Replacements in a minibinder against a Vibrio DUF2799 protein

The target was a DUF2799 domain-containing protein from Vibrio.

Target sequence: MKTLMLMSAMLLTACAHSPLPLTAESSGWEAFGKQQALDGQLKISQQSLEKRADVSVWNPDLYSAYSVGYEMGKQEYCSQSAYILGVKQERYLGICDDINIFFQQDYVSGRHSTASM

Starting binder sequence: NKELNMIVTEKGRKAGIEDLEEFLEFFKDPRKRKYLEGAIKALKESKTVKEYREKLLKIAPSFGLKPQAADNMVKRFVKFQKKAEQ

In silico complex, binder last:
């Protein structure tokens, strides 16, 4: 009971999105953007980051670093098999649709494949 | 990329067009449908994979597609041509 509750709490924390960086370093924001895309998350707008980021850390140049990282992660994320992603029943938020118009249909096909197994 | 120098064969052209026409049945969005129609025309007109990619790059922005969409279309076509030539 106690061990299961601790693991559940950790899983809930891990299942949330990554916290925003607490550093003003471009490399930290690049890594954050890359991981967001590798997790299949939508790109956060500049206005949203400005509102959410630590005021002592944020400056507009960090959005450029975030965007560079996000594009790198997006290329990597979108190179996987959309069919297999669907077979696994993983959530797909559509981030690949502007670089691969087939991704959504292949994903849907994978999601439906378990019904024919 | 060596595949950019690949000649579009008639077996490959047929297989590639049939693939894209099949997707027209799934796409209800008029913009996606129009892009696919443009891609089919480009594939009919192109002698090389490089020429196909160049035509795709020209049409992609008007449909909100990034340049990488052309690369993915080319990758898909090359796969179908290789299979058709086996």
């Amino acid at each position: 009971m106690k061990t299961l509750m601790l693991m559940s709490a950790m899983l809930l924390t891990a299942c949330a999105h990554s916290p925003l960086p607490l550093t003003a370093e471009s490399s930290g924001w690049e890594a954050f953007g890359k991981q967001q895309a590798l997790d299949g998350q939508l790109k956060i707008s500049q206005q949203s980051l400005e509102k959410r980021a630590d005021v002592s850390v944020w400056n507009p140049d960090l959005y450029s670093a975030y965007s560079v990282g996000y594009e790198m992660g997006k290329q990597e994320y979108c190179s996987q098999s959309a069919y297999i992603l669907g077979v696994k029943q993983e959530r797909y938020l559509g981030i690949c649709d502007d670089i691969n118009i087939f991704f959504q249909q292949d994903y849907v096909s994978g999601r439906h494949s378990t019904a024919s197994m | 990329n060596k595949e950019l120098n690949m000649i579009v064969t008639e077996k490959g052209r047929k297989a590639g067009i049939e693939d894209l026409e099949e997707f027209l049945e799934f796409f209800k969005d008029p913009r996606k449908r129009k892009y696919l129609e443009g891609a089919i025309k480009a594939l009919k007109e192109s002698k090389t994979v490089k020429e196909y990619r160049e035509k795709l790059l020209k049409i992609a922005p008007s449909f909100g597609l990034k340049p990488q969409a052309a690369d993915n279309m080319v990758k898909r076509f090359v796969k179908f041509q290789k299979k058709a030539e086996q």

Every structure and outcome described here was computed, and none was measured.

The first variant carried F23K, F26Y and A69Y, and its predicted affinity fell sharply. In the starting binder, F23 lay against target F102 and Q105, F26 against Q105, and A69 against target I99. The variant could not be placed reliably on the target, so its contacts were unknown. A charge beside a phenyl ring, or a bulky ring in an alanine's space, could have been responsible. The starting design remained the baseline.

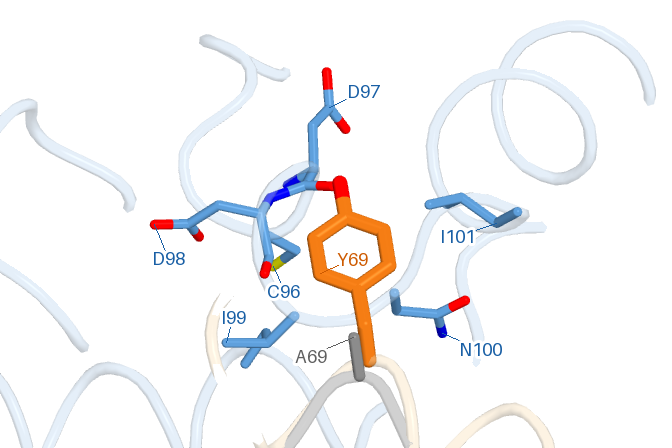
A69Y overlaid on the earlier complex near target C96 to I101, with the old side chain gray, the new one orange and target residues blue. Only one of the repeated predictions is pictured each time, with dashes for its possible hydrogen bonds; a bond that most other predictions lack is treated as absent in the text.

Against the baseline, D19F with K66Y was predicted to make a far better binder. In binder helix 1, D19 had made no lasting contact, whereas F19 reached the ring of target F102. Binder K66, in a loop, had formed a salt bridge with target E71 but sat near the like charge of K74. Y66 hydrogen-bonded to E71, lay against E71, K74, D98 and I99, and kept the backbone hydrogen bond with D98. Elsewhere, binder R76 gained a salt bridge with target D106, although some packing by binder F26, L65 and A69 was lost. Better burial of F102 and relief of charge repulsion were both plausible causes. This variant became the baseline.

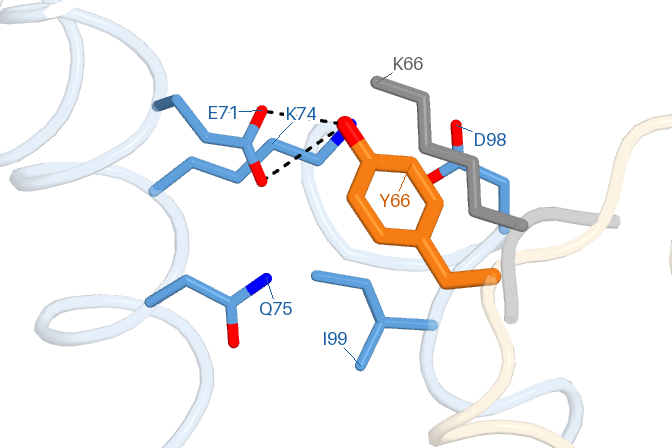
K66Y with target E71, K74, Q75, D98 and I99.

The F26E and D29P variant, modelled with the target, seemed about equal to the baseline. Neither binder position had held a steady contact. E26 only grazed target Q105, P29 made no lasting contact, and binder F23 lost its packing with target I101. Both replaced positions appeared peripheral, and the baseline was kept.

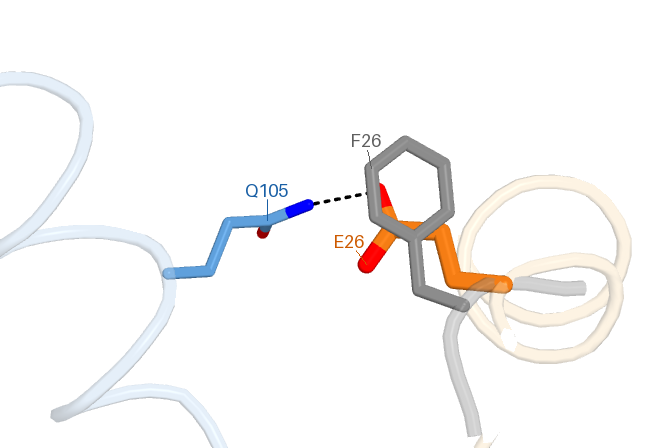
F26E beside target Q105.

For N5K with E85N, predicted binding held roughly level. Binder positions 5, in a loop, and 85, in helix 4, did not engage the target before or after, which probably explained why their changes in charge mattered little. Neither was carried forward.

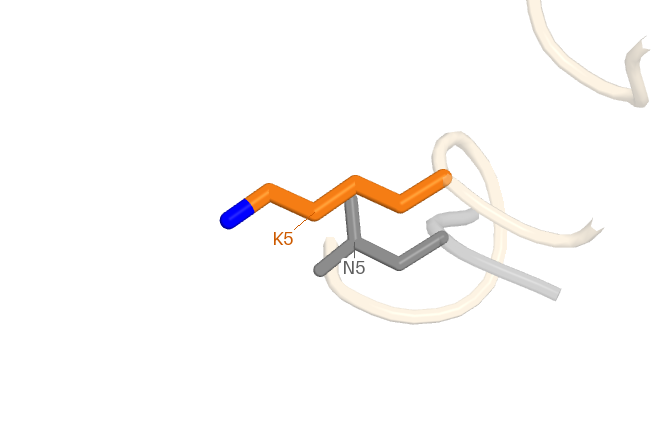
N5K, with no target residue near enough to draw.

With F23Y, Y66T and M73I, affinity was expected to decrease. Binder Y23 added a hydrogen bond to target D106 but left I101. T66 hydrogen-bonded to the backbone of target D98 but no longer reached E71 or K74, while I73 touched target F102 as methionine had. Binder L36 also lost I101, and N72 lost its hydrogen bond to the backbone of target I99. The new contacts apparently did not repay these losses, and the baseline stood.

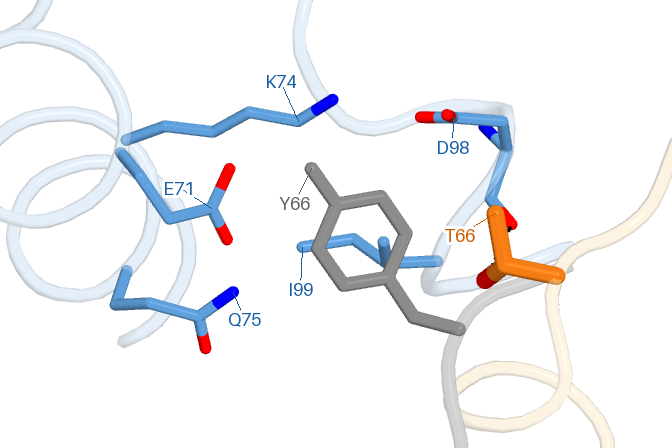
Y66T with target E71, K74, Q75, D98 and I99.

The L20F, Y66M and M73K variant was built from the baseline and was computed to be much the weaker binder. No trustworthy complex emerged. Binder L20 and M73 had both bordered target F102, so a larger ring might have crowded that site, and lysine might have brought a charge into it. Methionine also lacked the hydroxyl that Y66 could offer target E71. All three replacements were dropped.

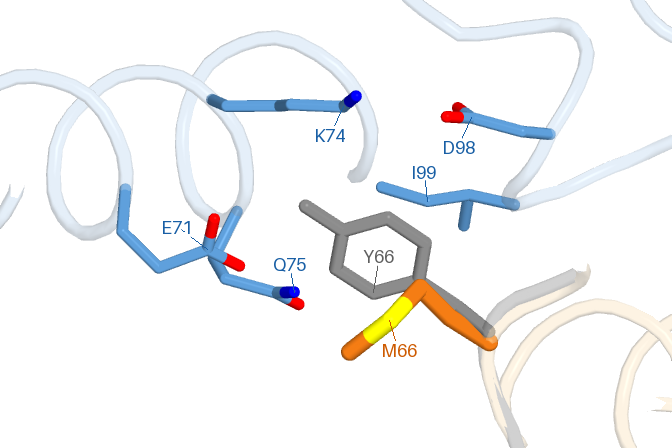
Y66M overlaid on the earlier complex, with target E71, K74, Q75, D98 and I99.

Predicted affinity for the Y66K and N72Q variant went down. Binder K66 recovered its salt bridge with target E71, along with its closeness to the positive K74. In binder helix 4, Q72 still touched target N100 but lost the hydrogen bond to the I99 backbone, perhaps because the longer side chain misplaced the amide. Binder F27 also lost target I101, and binder Q68 its hydrogen bond to target Q75. The result fitted a preference for tyrosine at 66 without isolating it, and the baseline was retained.

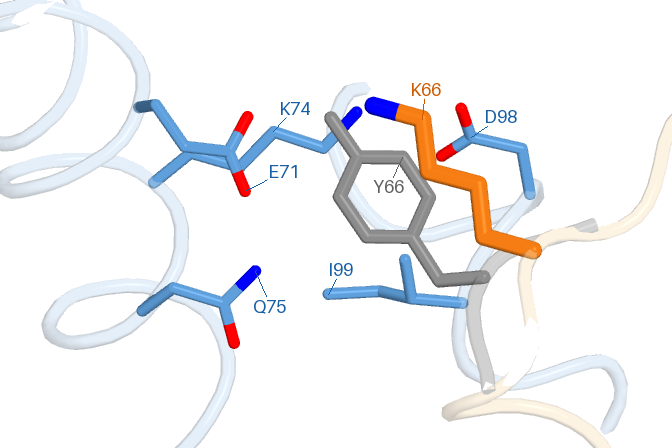
Y66K with target E71, K74, Q75, D98 and I99.

Relative to the baseline, L20V with G64Q was predicted to give a poorer binder. The shorter V20 no longer reached target F102, while binder loop position 64 only brushed target D98 with either residue. Thinner cover of F102 was the visible explanation, although losing a flexible glycine could also have strained the loop. Neither replacement was kept.

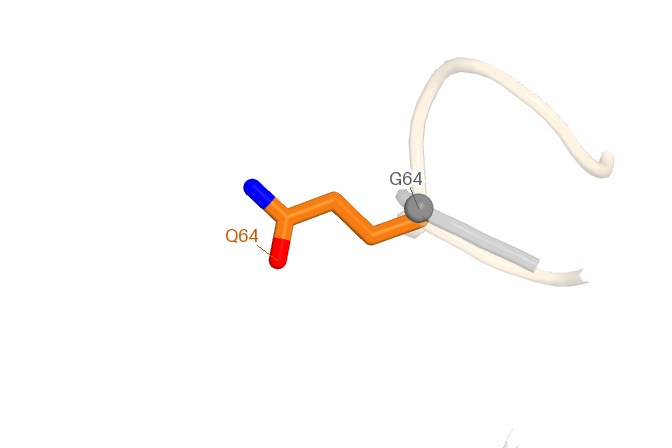
G64Q, with no target residue near enough to draw.

The F19W and F23K variant appeared, in the modelled complex, to be a far weaker binder. Binder W19 still lay against target F102, but K23 kept only Q105, giving up the contacts F23 had made with I101 and F102. Lysine probably suited this nonpolar patch poorly, in line with the first variant, though a cost from the larger tryptophan was not excluded. The baseline was unchanged.

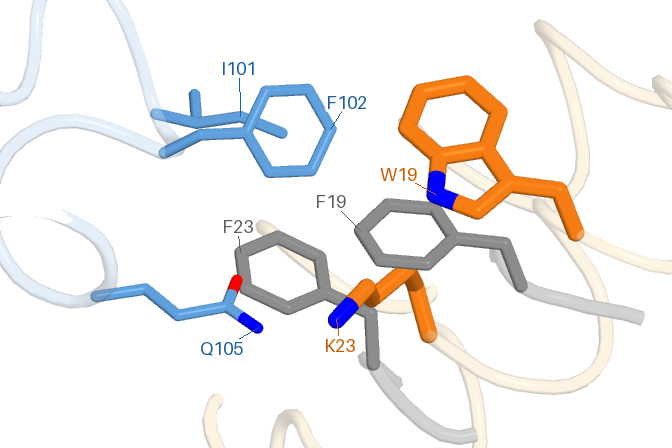
F23K and F19W with target I101, F102 and Q105.

For N72E with R76E, predicted binding worsened greatly. Binder E72 stayed against target N100, but a carboxylate could not donate a hydrogen bond as asparagine could, and the link to the I99 backbone disappeared. Binder E76 still touched target F102 but lost the salt bridge with D106. Added negative charge near the target's aspartates probably compounded these losses, and the variant was set aside.

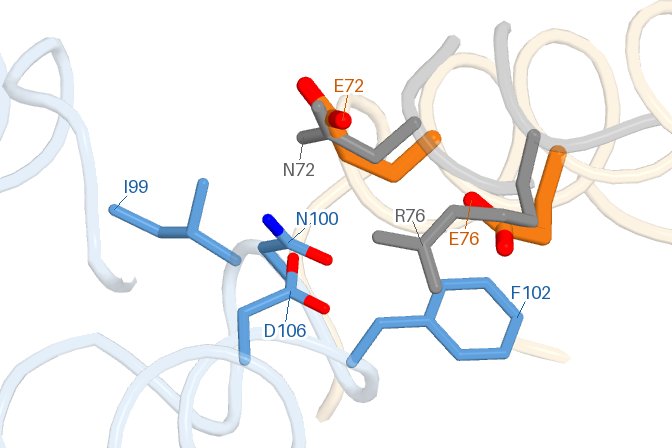
N72E and R76E with target I99, N100, F102 and D106.

With L20V, F27Y and N72M, affinity was expected to drop steeply. Binder V20 again fell short of target F102. Y27, in a binder loop, traded packing against target I101 for a hydrogen bond to its backbone, and binder F23 also lost I101. M72 kept target N100 but not the bond to the I99 backbone. Reduced nonpolar cover and that missing bond could each have contributed. The baseline stayed.

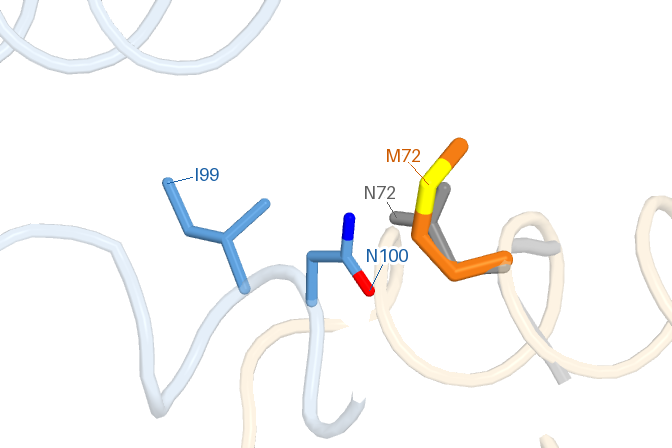
N72M with target I99 and N100.

The K32L, V74A and F80M variant came next, and it was computed to bind more weakly than the baseline. In binder helix 2, K32 had formed a salt bridge with target D97, whereas L32 merely skimmed I101. Binder positions 74 and 80 had no steady target contact in either form. The lost charge pair was a likely cost, but altered packing of helix 4 within the binder was also possible. None was adopted.

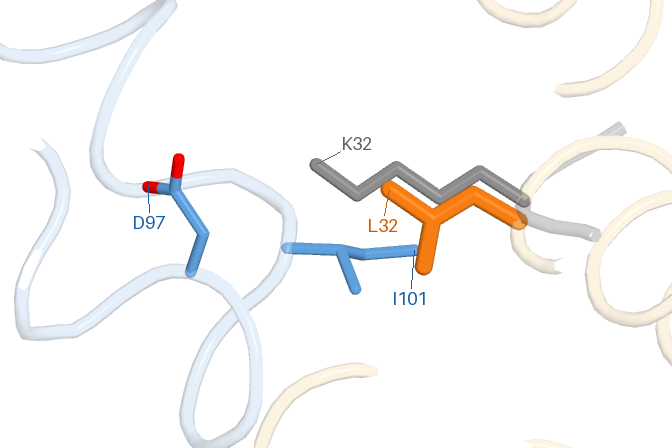
K32L with target D97 and I101.

Against the baseline, F27N, L65R and Q68D were predicted to leave a far poorer binder. Binder N27 lost target I101, and R65 lost target D98. Binder D68 lay against target I99 but lacked glutamine's hydrogen bond to Q75. The backbone hydrogen bond between binder Y66 and target D98 also disappeared, suggesting that this loop sat less well on the target. The variant was discarded.

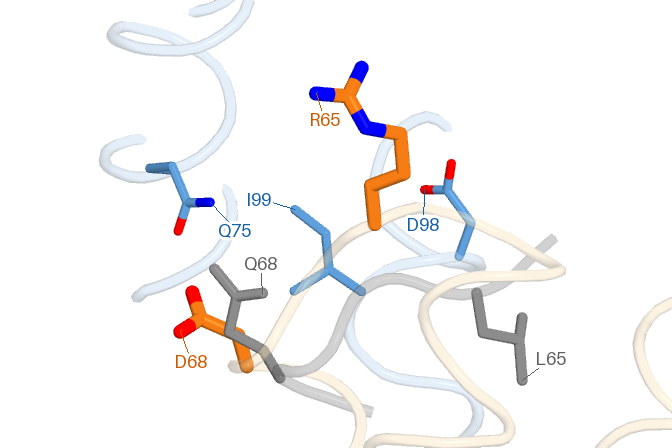
Q68D and L65R with target Q75, D98 and I99.

The F23L, K32D and N72Q variant, once modelled, seemed a much weaker binder. Its placement was too uncertain for contacts to be read. The replacements removed the ring that had met target I101, F102 and Q105, put an acid where lysine had paired with target D97, and lengthened the side chain that had bonded to target I99. Any of these could have mattered, and the baseline was kept.

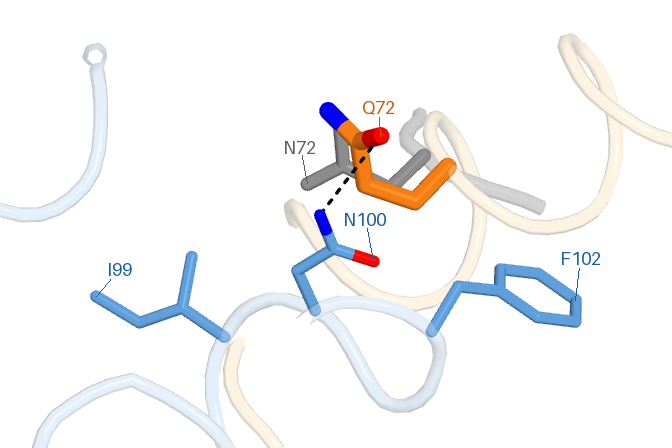
N72Q with target I99, N100 and F102.

For A39S, S62K and F63Y together, predicted binding improved. Binder position 39 in helix 2 and positions 62 and 63 in helix 3 made no persistent target contact before or after. Binder K32 gained packing against target D97, but the contacts did not really explain the improvement, and no single replacement could be credited. All three were carried into the new baseline.

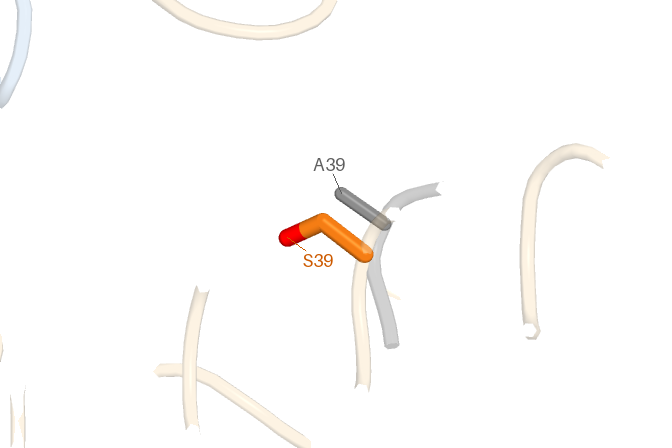
A39S, with no target residue near enough to draw.

With F23M, L65R and A69L, affinity was expected to fall far below that baseline. Binder M23 kept target I101 and F102 but lost Q105, and R65 scarcely reached target D98. Binder L69 retained the backbone hydrogen bond with target I99 and pressed against D98 through I101. Binder K32 regained its salt bridge with target D97 but left I101. The added contacts at 69 may have reflected crowding, or may have been outweighed by the losses at 23 and 65. The variant was not kept.

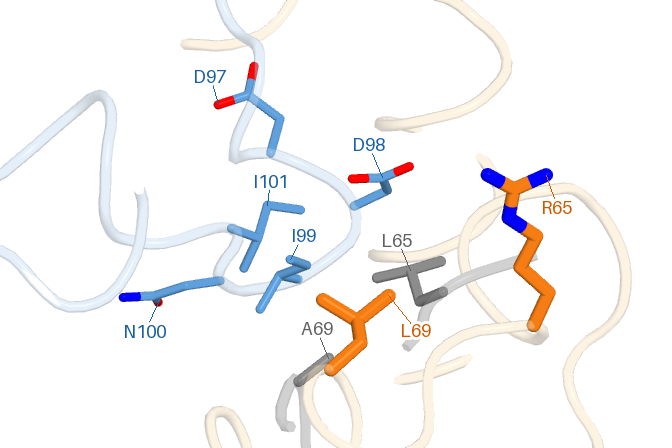
A69L and L65R with target D97 to I101.

The best design overall carried D19F, A39S, S62K, F63Y and K66Y, and was predicted to bind far better than the start, with a confidently modelled interface.

Final binder sequence: NKELNMIVTEKGRKAGIEFLEEFLEFFKDPRKRKYLEGSIKALKESKTVKEYREKLLKIAPKYGLYPQAADNMVKRFVKFQKKAEQ

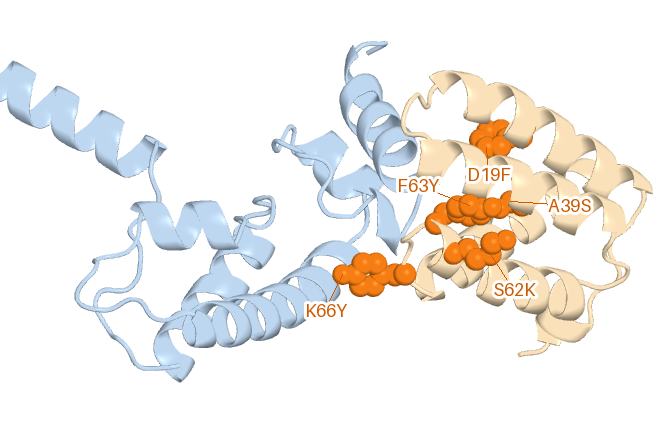
The whole final complex, with the target pale blue, the binder pale orange and side chains that differ from the start as orange spheres.

The predictions favored a binder that wrapped target I101 and F102 in largely nonpolar side chains. Binder F19, L20 and M73 met F102, binder F27, Y35 and L36 met I101, and phenylalanine at 23 spanned both and reached Q105. Along target D98 to N100, they favored leucine at binder position 65, a small alanine at 69, asparagine at 72 to bond with the I99 backbone, and intact backbone hydrogen bonds from 66 and 69. Around this core, they favored binder Y66 beside target E71 and K74, binder Q68 toward target Q75, and positive side chains at 32 and 76 facing target D97 and D106.

Because replacements always came in groups, each preference remained an inference. On that footing, the predictions argued against charges in the nonpolar patch at 23 or 73, a shorter side chain at 20, arginine at 65, bulk at 69, and acids at 32, 68, 72 or 76. Every variant that replaced binder F23, Y66 or N72 was predicted to bind less well.